Substitutions in a nanobody directed at ribonuclease VapC

The starting design was a 125-residue nanobody modelled against a mostly helical patch of ribonuclease VapC from a Spirochaetota bacterium. All structures and changes in binding described here were computed, not measured.

Target sequence: MAMKRGDIVFLDTNILLAATDAGRSVHHVAVGVFQDLPGEGVHLAVSGQVLREYLVVATRPVKNNGLGLALRDAIENIIEFRSRTIFLEENLDTSEGLVDLLSQTGTRGKRIHDMNIAATMISHRIRILMTFNPGDFTGIPVIEVRVPGGD

Starting nanobody, numbered sequentially along the chain: QVQLVESGGGSVQAGGSLRLSCAASGKTSDIVSMGWFRQAPGKEREGVAALRRRSGSTYYADSVKGRFTVSLDNAKNTVYLQMNSLKPEDTALYYCAAVDWLPRNPLGPSRYDYWGQGTQVTVSA

CDR2 lay along the target helix running from R72 to R84, where binder R54 formed a salt bridge with E80, S55 and S57 hydrogen-bonded to E76, and Y59 met R72 and D73. In CDR3, W101 rested against target V31, F34, Q35 and R84, L102 lay beside F81, and R104 reached a target loop. CDR1 placed V32 against target E80.

Each step made one substitution in the incumbent, the best design up to that point. Substitutions always name binder residues.

With R104I applied, predicted binding fell sharply. The CDR3 arginine had hydrogen-bonded to the backbone of target L67 and leaned on L69, whereas isoleucine only grazed T20, A22, L69 and D73. A branched hydrophobic side chain may have fitted this partly polar spot poorly. The starting design stayed.

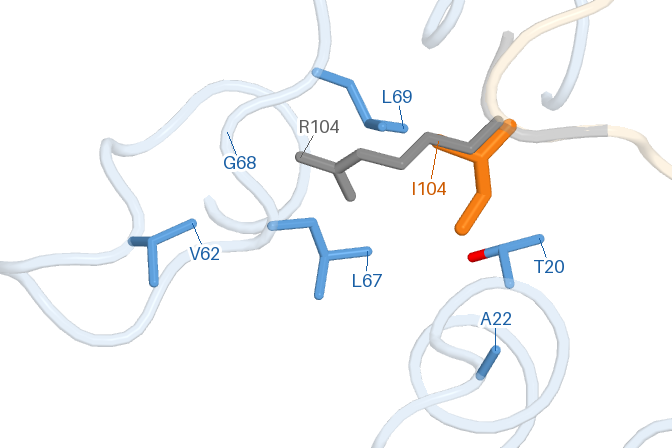
R104I near target T20, A22, L67 and L69, with the old side chain gray, the new one orange and target residues blue. Each close-up shows one of several predicted models, with close polar atoms joined by dashes; the text counts only contacts that most of the models share.

The next entry, T58E in CDR2, left predicted binding about level and was not kept. Both residues hydrogen-bonded to target R72 through their backbone, which probably explains why the side chain mattered little.

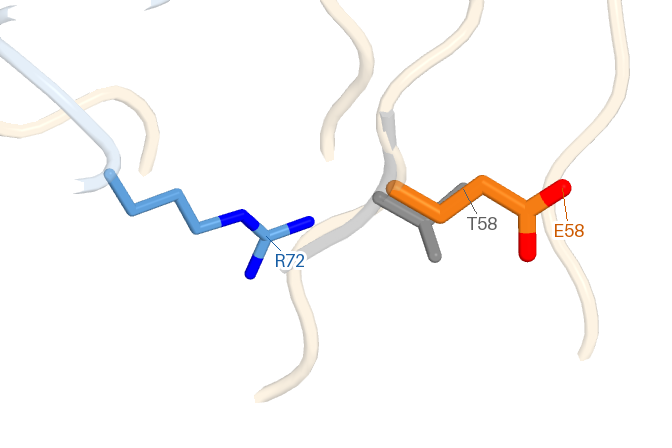
T58E beside target R72.

Versus the incumbent, P106S was predicted to bind better. The CDR3 proline had made no lasting contact, while serine hydrogen-bonded to target D73. Binder R52 also gained a salt bridge to D73 and Y59 settled against it, although L102 lost touch with target T20. Replacing the rigid proline may have let the loops close around this aspartate. P106S was carried forward.

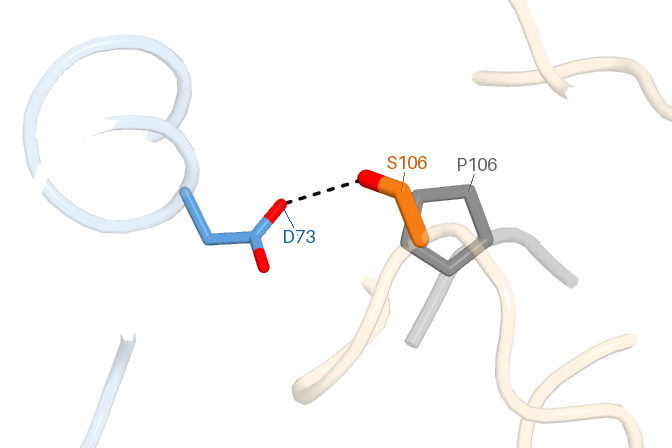
P106S beside target D73.

Y59A appeared to impair binding severely in the model. The CDR2 tyrosine had lain against target R72 and D73 and hydrogen-bonded to D73, but alanine hardly reached R72. New contact between binder S57 and target E76 apparently could not replace the ring and its hydroxyl, so tyrosine stayed.

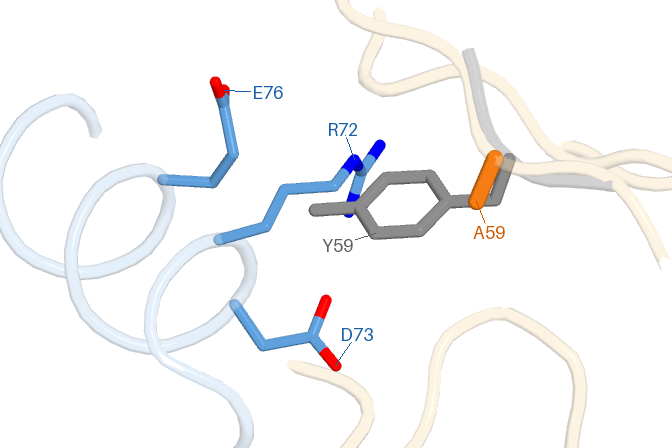
Y59A with target R72, D73 and E76.

When R104S was made, predicted recognition continued about unaltered, and the incumbent stood. Serine gave up the hydrogen bond to the target L67 backbone and only brushed L69 and D73, while binder L102 regained target T20. Arginine's contacts therefore looked dispensable, and isoleucine's penalty may have come from its own shape or hydrophobicity, though it was tried before P106S was present.

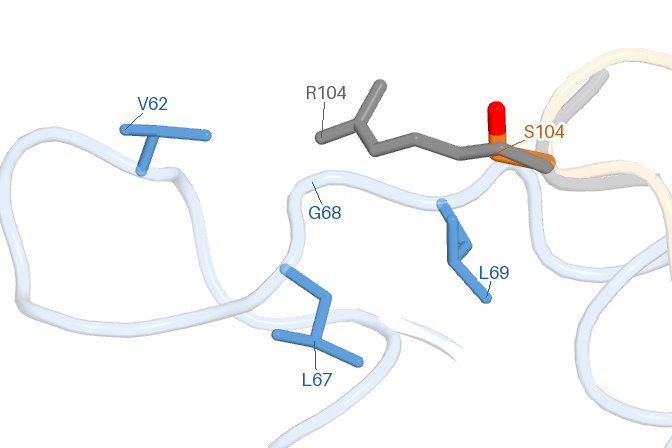
R104S near target V62, L67, G68 and L69.

R52S came next, and predicted affinity worsened greatly. This CDR2 arginine had formed a salt bridge with target D73, rested on E76 and hydrogen-bonded to N77. Serine offered only a hydrogen bond to E76, and binder Y59 no longer pressed against D73. The acidic stretch of helix seemed to call for a long, positive side chain, and arginine was retained.

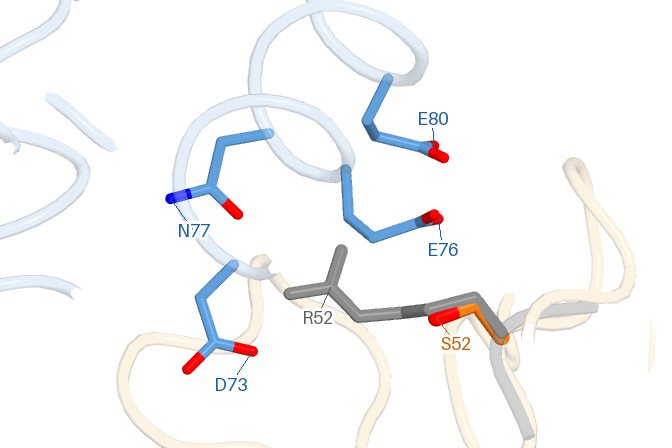
R52S with target D73, E76, N77 and E80.

With L102P in place, binding was predicted to be much reduced. Leucine had nestled against target N77, E80 and F81, of which proline reached only E80. The backbone hydrogen bond from binder D100 to target Q35 also disappeared. Proline probably both underfilled the site and distorted CDR3, so it was dropped.

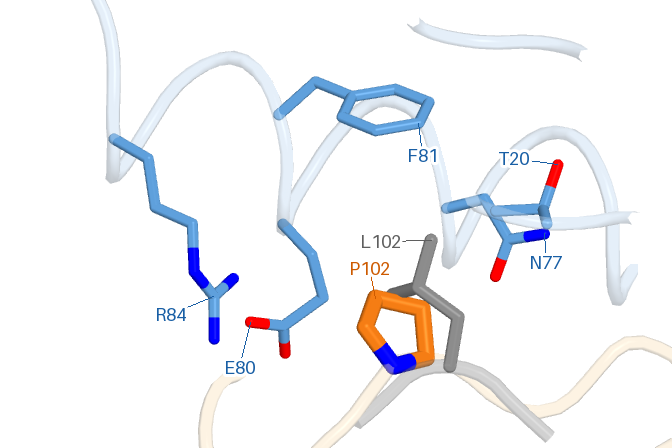
L102P among target T20, N77, E80, F81 and R84.

The entry for R52V was a large predicted regression from the incumbent. Valine still touched target E76 but lost D73 and N77. Binder Y59 also lost its close fit against D73, and S106 its hydrogen bond to it. Since short polar and short hydrophobic replacements both fared badly, arginine's reach and charge probably helped organize the contacts around D73. It stayed.

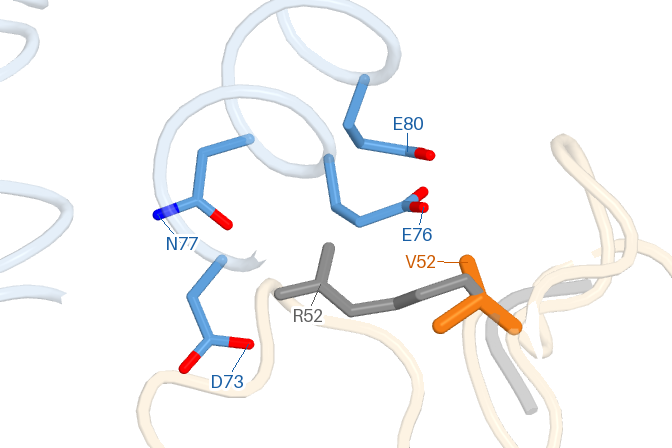
R52V with target D73, E76, N77 and E80.

Compared with the incumbent, P103L bound better in the prediction. Proline had only skimmed target N77, whereas the new CDR3 residue hydrogen-bonded to it through the backbone, and binder R52 gave up its own bond to N77. Removing proline frees a backbone NH and loosens the loop, which likely mattered more than the leucine side chain. The incumbent now carried P106S+P103L.

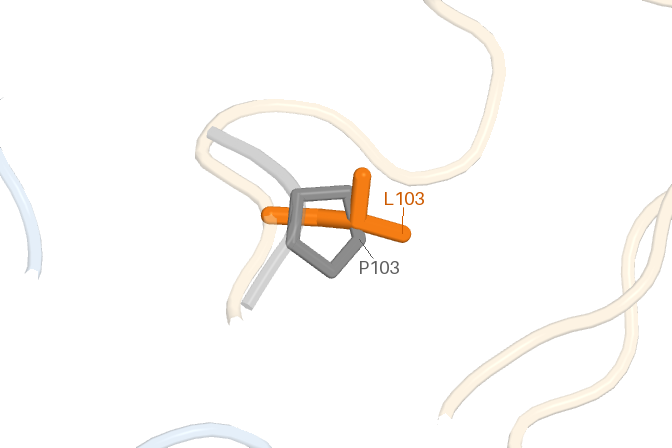
P103L, with no target residue close enough to be drawn.

T58M appeared to have no real effect on modelled binding and was not adopted. The backbone hydrogen bond to target R72 persisted, as it had with glutamate, again suggesting a position that worked through its main chain.

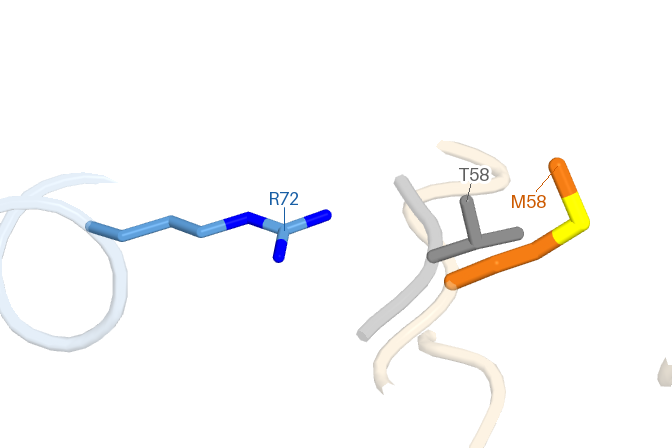
T58M beside target R72.

Once L102F was made, recognition was expected to remain much the same. Phenylalanine kept leucine's contacts with target N77, E80 and F81 and added T20 and R84, while binder R54 no longer sat close to the similarly charged R84. The site evidently had room for a larger hydrophobic group without rewarding it, so leucine remained.

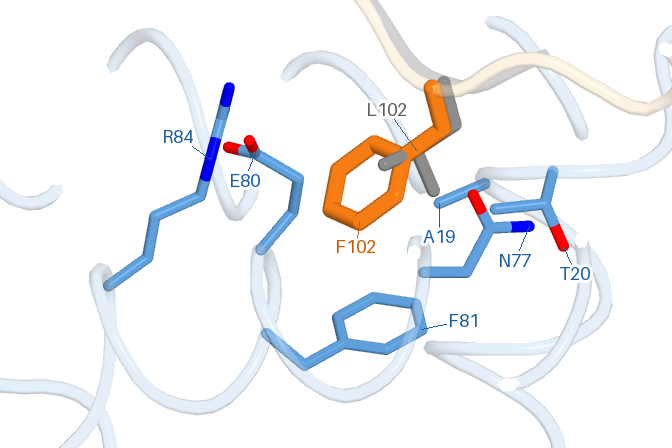
L102F among target A19, T20, N77, E80, F81 and R84.

For S106H, predicted affinity worsened, and serine was kept. Histidine lost the hydrogen bond to target D73 and made only glancing contact with it. Binder Y59 stopped pressing on D73, and R104 lost a salt bridge it had by then formed with target D21, although R52 regained N77. The imidazole may have been awkward to accommodate beside D73.

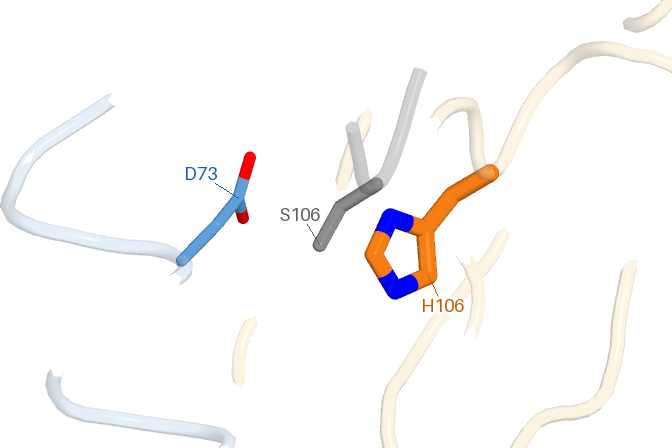
S106H beside target D73.

With S106L applied, predicted binding was roughly maintained, leaving the incumbent unchanged. Leucine held no stable target contact, and the same Y59 and R104 contacts vanished as with histidine. However, binder D100 gained a hydrogen bond to target Q35, and R54 moved clear of target R84. These shifts may have compensated, but serine's hydrogen bond was evidently not essential, and its loss alone could not explain the histidine result.

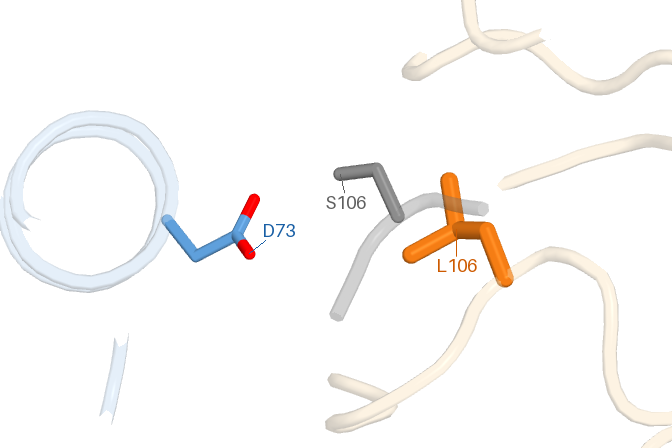
S106L near target D73.

The R111Q entry was a predicted improvement on the incumbent. This CDR3 arginine had lightly brushed target A22 and H27, and glutamine made no persistent contact at all. The contacts did not explain the gain, though shedding a positive charge or altering the loop could have helped. R111Q was carried forward.

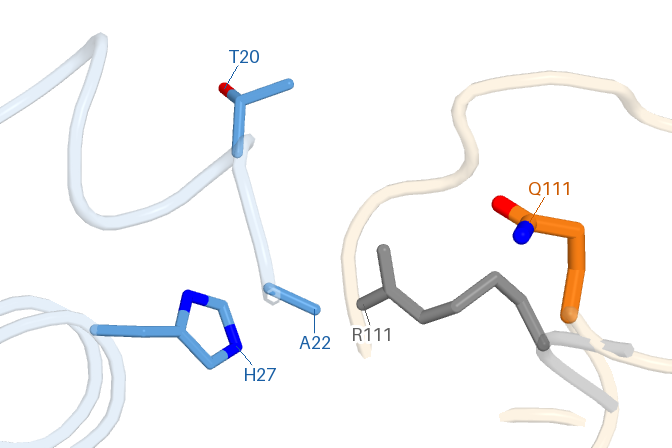
R111Q near target T20, A22 and H27.

Against the new incumbent, L103S was predicted to bind about equally well, so leucine stayed. The backbone hydrogen bond to target N77 survived. New hydrogen bonds from binder R52 to N77, S57 to R72 and the S106 backbone to D73 brought no net benefit. This supported the idea that the earlier gain at 103 came from removing proline.

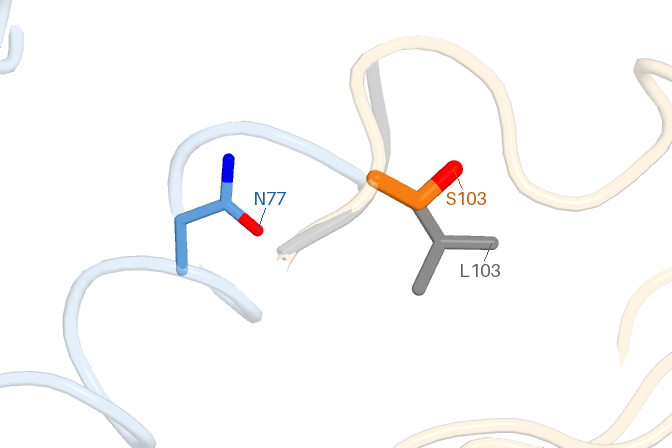
L103S beside target N77.

Y59N appeared to weaken modelled binding and was not kept. Asparagine touched and hydrogen-bonded to target R72 but lost tyrosine's hold on D73, and binder S106 lost its bond to D73 too. Taken with alanine, this suggested that the position needed enough length to span both R72 and D73.

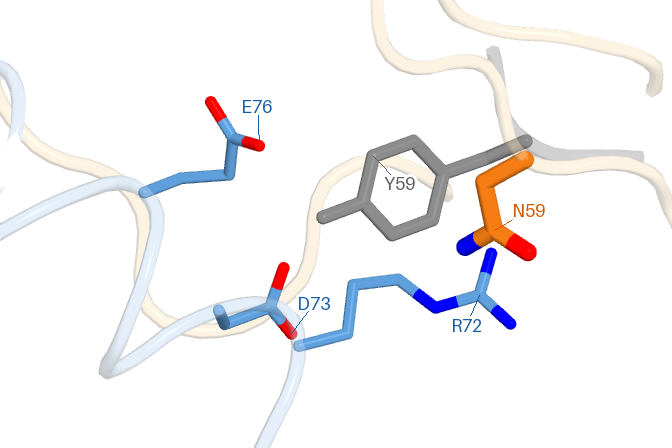
Y59N with target R72, D73 and E76.

The best design overall was P103L+P106S+R111Q. It was predicted to bind far better than the start, with a confidently modelled interface.

Final sequence: QVQLVESGGGSVQAGGSLRLSCAASGKTSDIVSMGWFRQAPGKEREGVAALRRRSGSTYYADSVKGRFTVSLDNAKNTVYLQMNSLKPEDTALYYCAAVDWLLRNSLGPSQYDYWGQGTQVTVSA

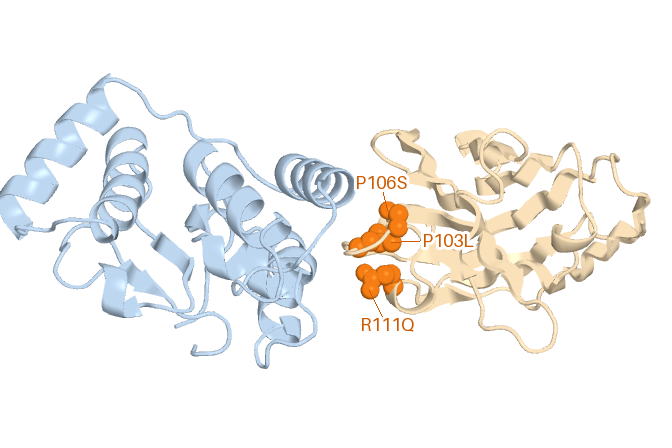
The final complex, with the target pale blue, the binder pale orange and the side chains that differ from the start as orange spheres.

For this target, the predictions favored a binder that gripped the acidic helix face around D73. That meant a long cationic arginine at binder position 52, a tyrosine at 59 spanning target R72 and D73, and a sizeable hydrophobic residue at 102, leucine or phenylalanine, against target F81. Binder W101 against target V31 and F34, R54 at E80, and S55 and S57 at E76 remained in the final interface, but were never varied.

The predictions also favored leucine or serine over proline at 103, serine at 106 with leucine about as good, and glutamine over arginine at 111. Position 58 was tolerant, and 104 accepted arginine or serine. They argued against shortening 52 or 59, against proline at 102, 103 or 106, and against isoleucine at 104 or histidine at 106.